Q: The target is a Clp R domain-containing protein from an unclassified Bacteroidales bacterium, and the sequence may be one domain of it. The binder is a 70-residue minibinder.
Target sequence: MEIKFSQELLTILCYAREEAMRTGHYGIGADHLMLGLLRHRDNDACRALDAFGIDMDALKEAIDGRVFSDRSVPWHDQARVRPTHGAAALLSAAAYEALKHGQTRILPSHFLLALVRADRPAAAEMLRAQGIDYDRLYTLMREHHFVLPRQEQEAKLPRVEDLLGPLGEQLTHLYGDAQAPTQFYS
Starting binder: METEEELIKEFKKAYKKFQKRFDERIKDPPNDDDNPDNILGFWLDLLEDMQELFKILYKLIKLRKDNDDD

The two are predicted to dock like this:
Amino acid sequence: MEIKFSQELLTILCYAREEAMRTGHYGIGADHLMLGLLRHRDNDACRALDAFGIDMDALKEAIDGRVFSDRSVPWHDQARVRPTHGAAALLSAAAYEALKHGQTRILPSHFLLALVRADRPAAAEMLRAQGIDYDRLYTLMREHHFVLPRQEQEAKLPRVEDLLGPLGEQLTHLYGDAQAPTQFYS
Amino acid sequence: METEEELIKEFKKAYKKFQKRFDERIKDPPNDDDNPDNILGFWLDLLEDMQELFKILYKLIKLRKDNDDD
Repeated sequence: MEIKFSQELLTILCYAREEAMRTGHYGIGADHLMLGLLRHRDNDACRALDAFGIDMDALKEAIDGRVFSDRSVPWHDQARVRPTHGAAALLSAAAYEALKHGQTRILPSHFLLALVRADRPAAAEMLRAQGIDYDRLYTLMREHHFVLPRQEQEAKLPRVEDLLGPLGEQLTHLYGDAQAPTQFYS
Repeated sequence: METEEELIKEFKKAYKKFQKRFDERIKDPPNDDDNPDNILGFWLDLLEDMQELFKILYKLIKLRKDNDDD
């Protein structure tokens, strides 16, 4: 079994570098991935947010205000703009969401499900503050057919993070890495 | 049959390897196959490194399910 990105998610990932550069960051973080999602807009994750009554323009402005700096990254430095550990952890969690649903193609819906469980992204805090949690989001996405149902055997199991204990906590810590690994990527 | 303890040991080893590879990819440009100007290639390399982690996780899920049925 080999996991793959959906075409929509690939586009979102490309936008995320531009969002990091525009907001003055050499590290593509979880919040820049979310800005990419909102920029793409024409995806089932954004349709789910709309169905909850989320003002996505206001959300985009709020996230932007938390990450914006005075200087953008110059275009000649774009090759130096790289993902952070937090972004990598979030995408790993999104891949796991797809696997829990018996899917090998990672959708924007899987990404948003992983995001709302993450501790550190400002976007995750803002969505939870508006009453969106994983169970509510999953229920709505199921009702609108934005994700496939979990397989029967998967529905009986607790989350893998909970089964692995300390190892699951290590994966969760990757979600929240706010620093670039090196000075060059800060 | 692989035991849960053996699978956890394999996962810890694979996880350390994943972290080391990620740190190296961030620090140094990839080779010609992983053009550093191509952000898509970086995302796809990340996904490739995750394949082994999720294979082991899937085995752990299956083993835990079988044990619960006993």
How does the starting design sit on the target?

A: It lays two helices against the target. On helix 1, binder Tyr15 touches target Leu171, Phe22 covers Thr84, His85 and Ala88, and Asp23 hydrogen-bonds to His85. On helix 2, binder Trp43 sits among target Leu13, Ile28, Leu33, Pro83 and Leu91. Further along, Leu47, Gln51 and Phe54 line the target's N-terminal strand around Ile3, and Phe54 also reaches Ser92, Ala95, Tyr96 and Leu99. The structures and the binding outcomes discussed here are all calculated; none comes from an experiment.

Q: Step 1 is Q51V, on helix 2. Does it disrupt the binder's association with the target?

A: Yes, association is predicted to be badly disrupted, so the starting design remains the incumbent. Gln51 packs on target Glu2 and Ile3, and its side chain hydrogen-bonds to the backbone of Ile3. Valine is nonpolar and cannot make that bond, which probably contributes. The model finds no reliable placement for the variant, so its new contacts are unknown.

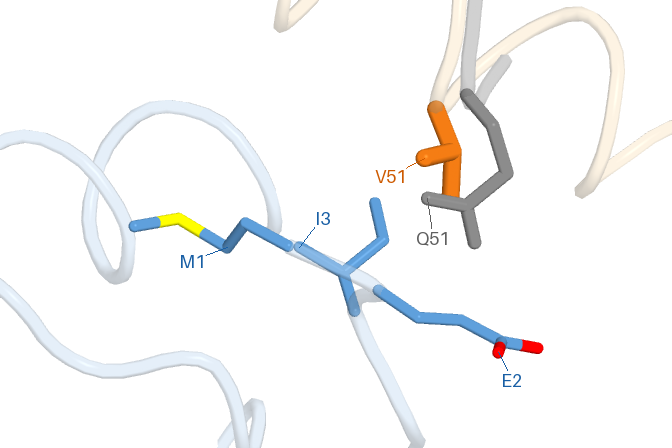
Q51V in close-up, with the old side chain gray, the new one orange and target residues Met1, Glu2 and Ile3 blue; the variant is laid onto the earlier design's pose. These views use one predicted model apiece and draw its polar contacts as dashes; a bond that most other predictions lack is treated as absent in the text.

Q: Step 2 is Q51G, at the same position. Does the variant gain or lose affinity compared with the incumbent?

A: It loses affinity, by a large predicted margin, and is dropped. Glycine has no side chain to pack on target Glu2 and Ile3 or to bond with the Ile3 backbone. That loss is a likely reason, though once more the variant has no dependable modelled pose to inspect.

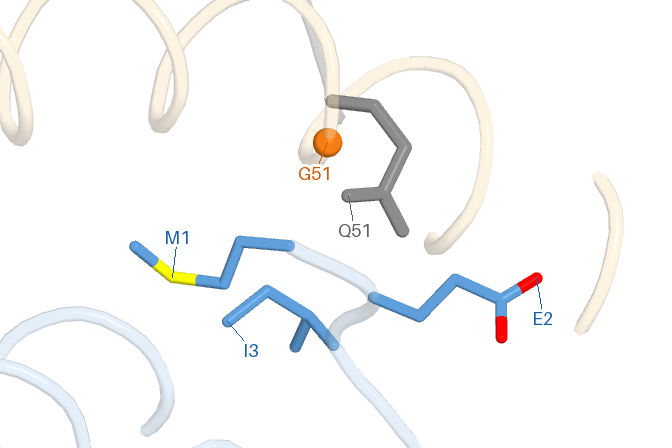
Q51G in close-up, with target residues Met1, Glu2 and Ile3.

Q: Step 3 pairs L57V with R64E, both toward the end of helix 2. Does this variant lose or gain affinity relative to the incumbent?

A: It gains affinity, according to the prediction, and both mutations are carried forward. Leu57 makes only marginal contact with target Val160, whereas Val57 packs on Tyr96 and Leu99. Arg64 has no lasting contact, while Glu64 settles against target Lys156, where opposite charges plausibly help. The two mutations arrive together, so neither can claim the gain.

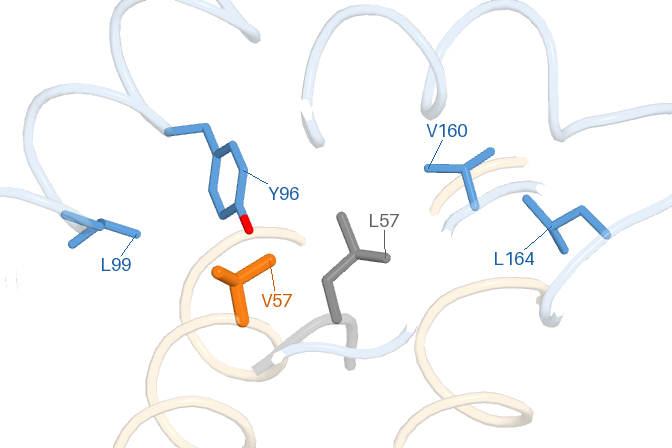
L57V in close-up, with target residues Tyr96, Leu99, Val160 and Leu164.

Q: Step 4 is F11I+M50L, one mutation on each helix. What is the likely consequence for target engagement?

A: Probably weaker engagement, so the incumbent stands. Ile11 picks up target Leu163, and binder Leu60 gains Leu157 and Pro158. Against that, residue 50 gives up its contact with target Ile3 and packs on Ser92, while Phe54 loses Ser92. The lost contacts may outweigh the new ones, but the pair does not show which mutation is responsible.

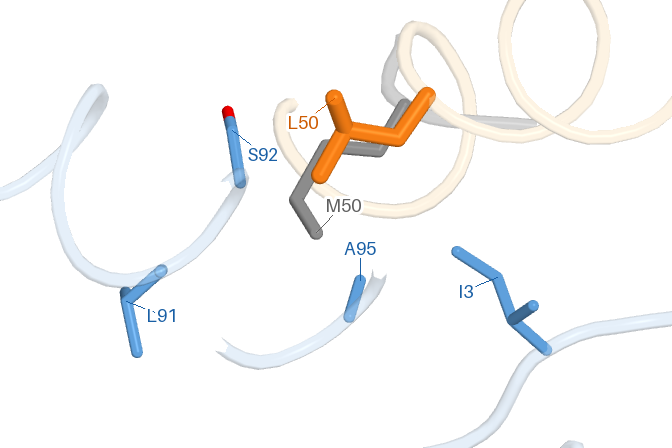
M50L in close-up, with target residues Ile3, Leu91, Ser92 and Ala95.

Q: Step 5 is P29R+Q51A, the first in the loop between the helices, the second on helix 2. Gain, loss, or wash?

A: Loss, and a large one by prediction; neither mutation is kept. Pro29 has no steady target contact to lose. Alanine at 51 is too short and nonpolar to keep the hydrogen bond to the Ile3 backbone, which may matter here. The variant's pose is unreliable, and the pairing leaves the share of each mutation open.

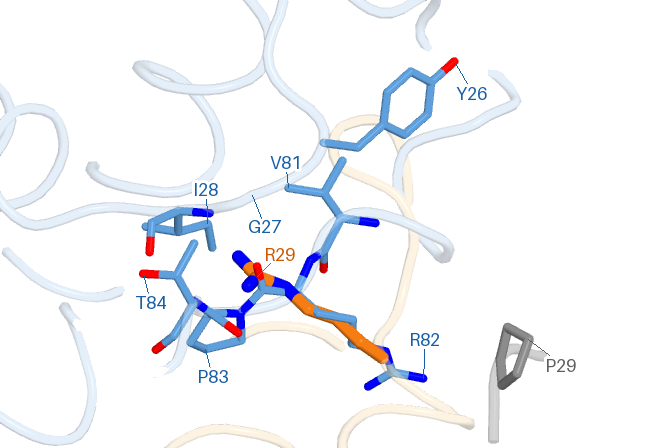
P29R in close-up, laid onto the earlier design's pose, with target residues Tyr26, Gly27, Ile28, Val81, Arg82, Pro83 and Thr84.

Q: Step 6 is E4R+D23P, both on helix 1. Would it strengthen how the binder grips the target?

A: No, it is predicted to weaken the grip severely, and the incumbent is unchanged. Residue 4 has only a glancing contact with target Lys156 and Pro158, before and after. Asp23 hydrogen-bonds to target His85; Pro23 has no steady contact at all. Losing that polar partner is a plausible cause, although E4R also places a positive charge near Lys156. Binder Met50 loses Ile3 as well.

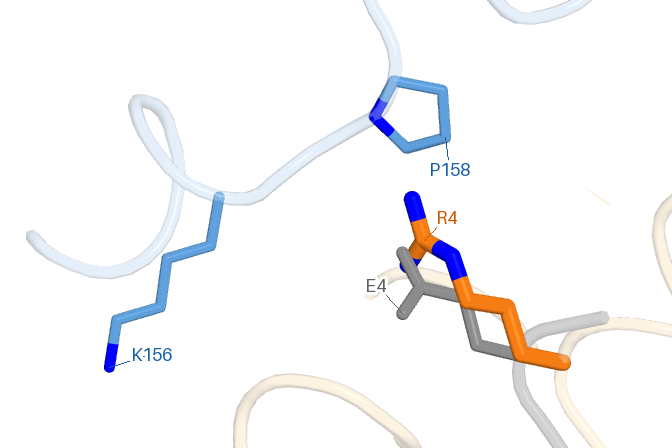
E4R in close-up, with target residues Lys156 and Pro158.

Q: Step 7 is K12I+W43V, on helix 1 and helix 2 respectively. Does it disrupt association with the target?

A: Yes, heavily, by prediction, and both mutations are discarded. Lys12 only grazes target Leu163 and Leu167. Trp43 fills the space among Leu13, Ile28, Leu33, Pro83 and Leu91, and its side chain hydrogen-bonds to the Leu13 backbone. Valine is much smaller and cannot form that bond, a probable factor. The model does not place the variant reliably, and the mutations are not tested apart.

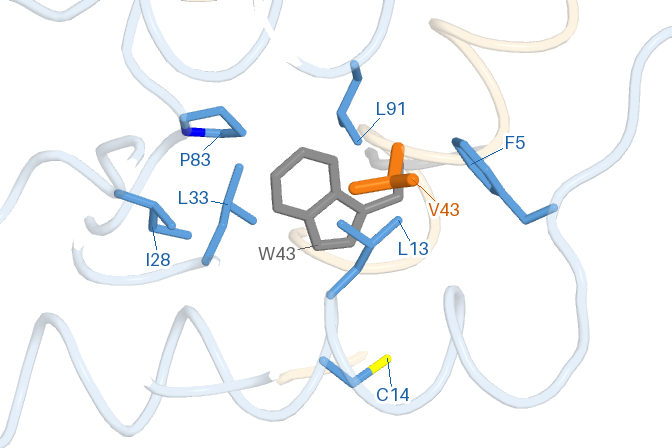
W43V in close-up, laid onto the earlier design's pose, with target residues Phe5, Leu13, Cys14, Ile28, Leu33, Pro83 and Leu91.

Q: Step 8 is L47I, alone on helix 2. Does the variant gain or lose affinity compared with the incumbent?

A: It gains affinity in the prediction and becomes the new incumbent. Leu47 packs on target Ile3, Lys4 and Phe5; Ile47 keeps Ile3 and Phe5 but not Lys4. Binder Met50, nearby, adds a contact with Leu91. The nonpolar character of position 47 is preserved, and the extra Met50 contact may account for some of the improvement.

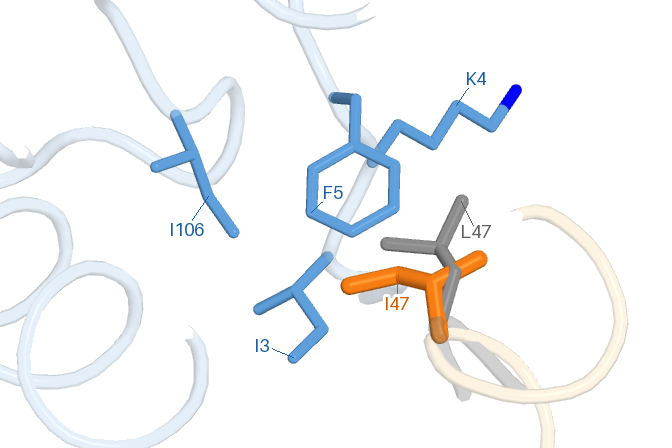
L47I in close-up, with target residues Ile3, Lys4, Phe5 and Ile106.

Q: Step 9 is F54W, on helix 2, exchanging one aromatic side chain for a larger one. Does affinity fall or rise relative to the incumbent?

A: It falls, by prediction, so Phe54 stays. Both side chains pack on the same target residues: Ile3, Ser92, Ala95, Tyr96 and Leu99. The contacts therefore do not explain the result.

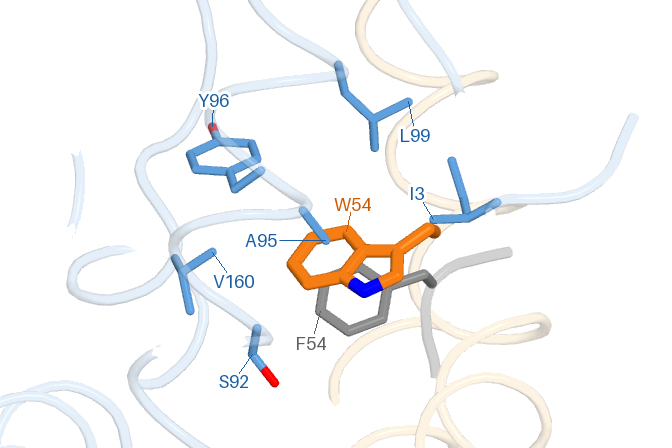
F54W in close-up, with target residues Ile3, Ser92, Ala95, Tyr96, Leu99 and Val160.

Q: Step 10 is I39M, near the start of helix 2. What is the likely effect on target engagement?

A: Probably weaker engagement, and Ile39 is retained. Isoleucine and methionine alike pack on target Arg17 and Ile28. Both are nonpolar, and nothing in the contacts accounts for the predicted drop.

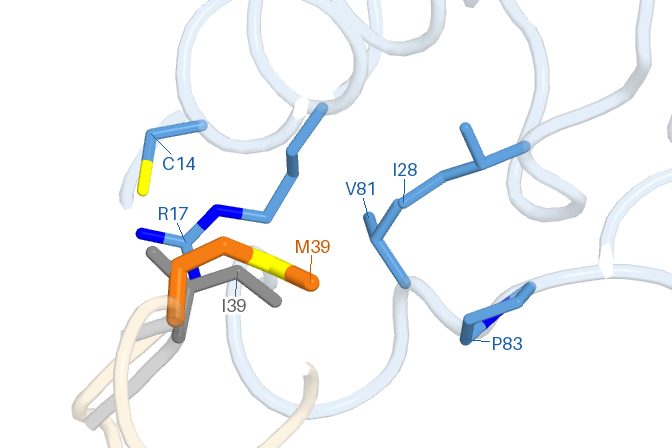
I39M in close-up, with target residues Cys14, Arg17, Ile28, Val81 and Pro83.

Q: Step 11 is M50T+F54L, two neighboring contact positions on helix 2. Gain, loss, or wash?

A: Loss, predicted to be large, and the incumbent holds. Met50 packs on target Ile3, Leu91 and Ser92, and Phe54 on Ile3, Ser92, Ala95, Tyr96 and Leu99. Both replacements are smaller, so reduced nonpolar coverage is a reasonable inference. With no trustworthy pose for the variant, that cannot be checked or divided between the two.

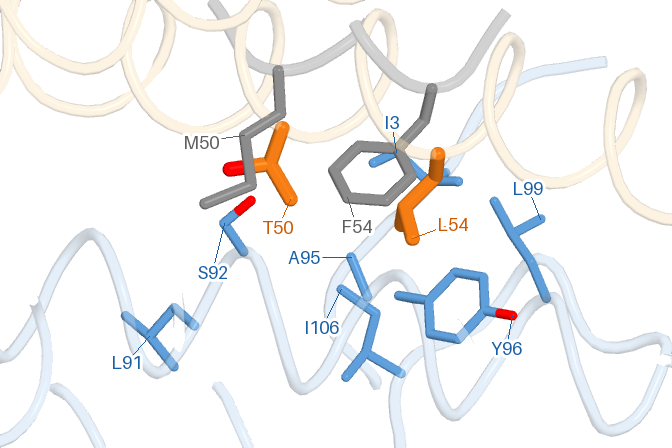
M50T and F54L in close-up, laid onto the earlier design's pose, with target residues Ile3, Leu91, Ser92, Ala95, Tyr96, Leu99 and Ile106.

Q: Step 12 is I26L+N67E, the first late on helix 1, the second near the end of helix 2. Would it strengthen the binder's hold on the target?

A: Yes, binding is predicted to strengthen, and both mutations join the incumbent. Ile26 packs on target Arg82; Leu26 keeps that contact and adds Pro181. Residue 67 has no steady target contact in either form. Elsewhere, binder Tyr15 and Phe18 reach Ser92 and Pro29 reaches Arg82, while Glu64 loses Leu157. The added contacts fit the gain, but do not separate the two mutations.

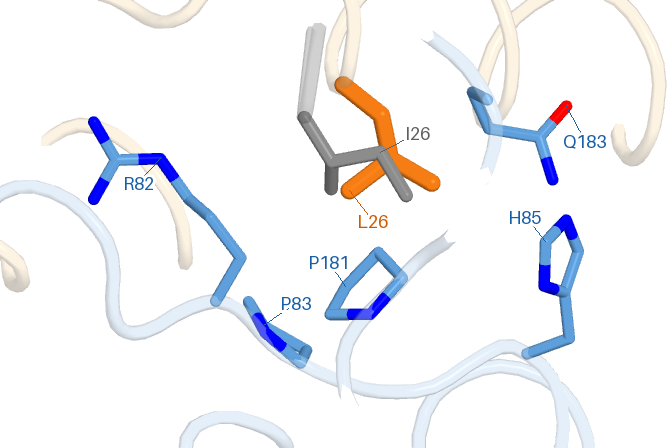
I26L in close-up, with target residues Arg82, Pro83, His85, Pro181 and Gln183.

Q: Step 13 is Q51N+F54L, both on helix 2. Does it disrupt association with the target?

A: Yes, strongly, by prediction, and the pair is rejected. Asn51 still hydrogen-bonds to the target's Ile3 backbone and packs on Glu2 and Ile3. Leu54 keeps Ile3, Ala95 and Leu99 but loses Ser92 and Tyr96. The binder also shifts, costing Phe11 its contact with Val160, Lys12 its contact with Leu164 and Tyr15 its hydrogen bond to Ser92. Leucine's smaller, non-aromatic side chain may contribute, but the blame cannot be assigned.

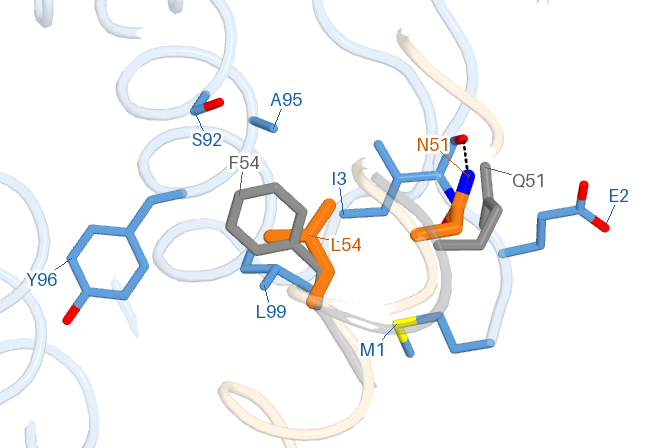
Q51N and F54L in close-up, with target residues Met1, Glu2, Ile3, Ser92, Ala95, Tyr96 and Leu99.

Q: Step 14 is K27E+Q51N, on helix 1 and helix 2. Does the variant gain or lose affinity compared with the incumbent?

A: It loses a great deal of predicted affinity and goes no further. Lys27 packs on target Phe184, and Glu27 has no steady contact. Asn51 again keeps the bond to the Ile3 backbone. The pose moves, and binder Ile8, Phe11 and Lys12 lose Leu163, Val160 and Leu164 respectively. Those lost helix 1 contacts fit the result without showing which mutation causes it.

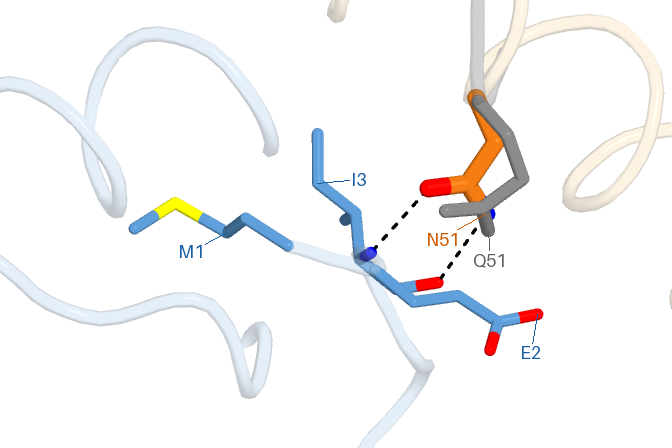
Q51N in close-up, with target residues Met1, Glu2 and Ile3.

Q: Step 15 is I39P+F54L, at opposite ends of helix 2's contact surface. Does affinity rise or fall relative to the incumbent?

A: It falls sharply in the prediction, so neither mutation is adopted. Pro39 keeps target Arg17 and gains Cys14 but gives up Ile28, while Leu54 again loses Ser92 and Tyr96. Binder Trp43 loses its hydrogen bond to the Leu13 backbone, and Leu26 loses Pro181. Lys65 gains Gln153, which is apparently too little to compensate. The two mutations remain entangled.

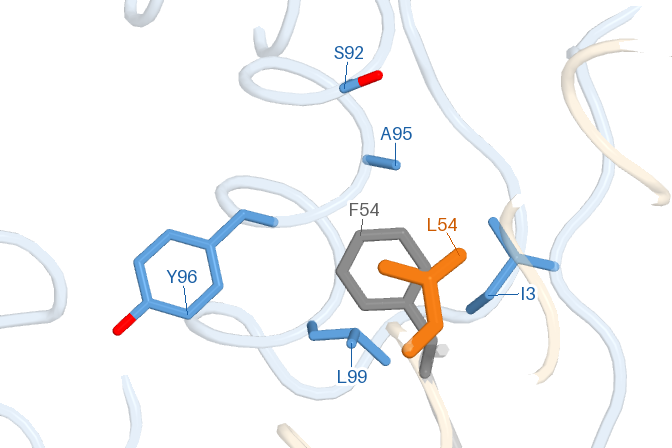
F54L in close-up, with target residues Ile3, Ser92, Ala95, Tyr96 and Leu99.

Q: Step 16 is I39P+L40K, adjacent positions near the start of helix 2. What is the likely consequence for engagement?

A: Probably weaker engagement, and the incumbent survives. Pro39 touches target Cys14 but neither Arg17 nor Ile28, which binder Phe42 now contacts instead. Leu40 packs on Leu10 and Cys14; Lys40 keeps only Leu10. A charged side chain probably suits this nonpolar patch less well. The pose also shifts, and Tyr15 loses its bond to Ser92, so the effects cannot be separated.

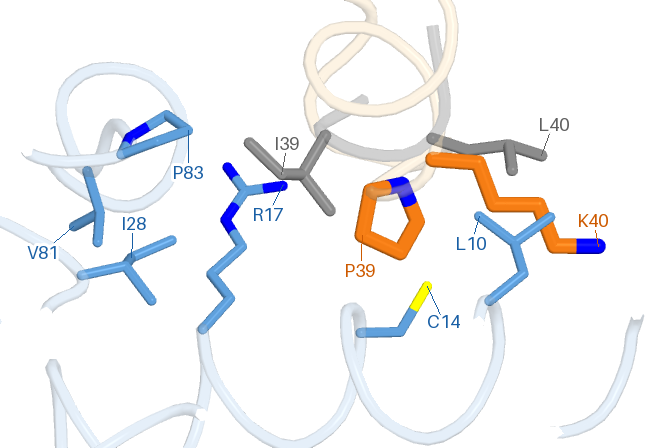
I39P and L40K in close-up, with target residues Leu10, Cys14, Arg17, Ile28, Val81 and Pro83.

Q: Step 17 is Y15K+Q51N, on helix 1 and helix 2. Gain, loss, or wash?

A: Loss, and a large one by prediction; the incumbent keeps Tyr15 and Gln51. Tyr15 hydrogen-bonds to target Ser92 and packs on Ser92, Leu164, Leu167 and Leu171. Lys15 has just a slight contact with Leu163. Replacing an aromatic ring with a charged chain beside these leucines is a likely handicap, but Q51N is present too, and the pose shifts.

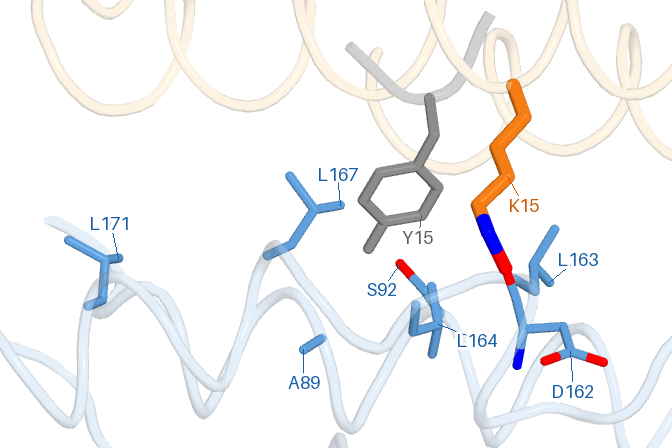
Y15K in close-up, with target residues Ala89, Ser92, Asp162, Leu163, Leu164, Leu167 and Leu171.

Q: Step 18 is I8E+W43M, on helix 1 and helix 2. Would it strengthen the binder's grip?

A: No, the grip is predicted to weaken greatly, and both mutations are dropped. Ile8 packs on target Leu163, where a charged glutamate is a poor match. Methionine at 43 is nonpolar but lacks tryptophan's aromatic bulk and its hydrogen bond to the Leu13 backbone. Either change could plausibly hurt; no reliable pose is available to tell them apart.

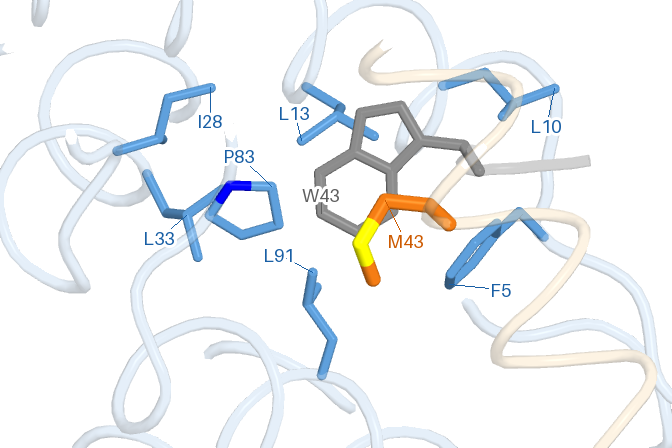
W43M in close-up, with target residues Phe5, Leu10, Leu13, Ile28, Leu33, Pro83 and Leu91.

Q: Which design is the overall best, and how does it compare with the start?

A: It is the incumbent from step 12, carrying I26L, L47I, L57V, R64E and N67E, and it is predicted to bind far better than the starting design.
Final binder: METEEELIKEFKKAYKKFQKRFDERLKDPPNDDDNPDNILGFWLDLIEDMQELFKIVYKLIKLEKDEDDD

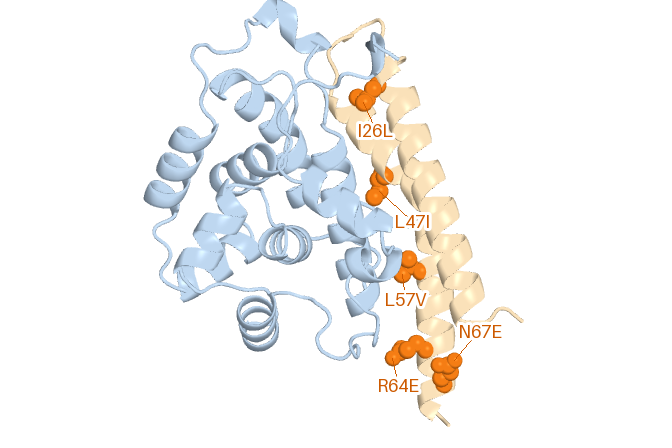
The whole final complex, with the target pale blue, the binder pale orange and the side chains that differ from the start shown as orange spheres.

Q: What does this target want from a binder?

A: The predictions favor two helices with nonpolar faces and a few well-placed polar contacts. On helix 2, they favor Trp43 among target Leu13, Ile28, Leu33, Pro83 and Leu91; valine and methionine both fare badly there, though always alongside another mutation. Phe54 suits the patch from Ile3 to Leu99: tryptophan alone is worse, and leucine appears only in losing pairs. Position 47 takes a branched nonpolar side chain, with isoleucine preferred to leucine, and Ile39 is preferred to methionine.

Gln51 should stay, since valine and glycine each fail alone. Its bond to the Ile3 backbone is a likely reason, but asparagine keeps that bond and still appears only in losing pairs, so the bond may not be sufficient.

On helix 1, the evidence is less direct. It favors nonpolar Ile8, aromatic Tyr15 near Ser92 and the target's leucines, and Asp23 beside His85. Leu26, Val57 and Glu64 all come from winning pairs, with Glu64 offering a negative charge near Lys156. The changes to avoid are charges facing nonpolar patches, smaller side chains in place of the large aromatics, and the loss of polar side chains that already have a partner.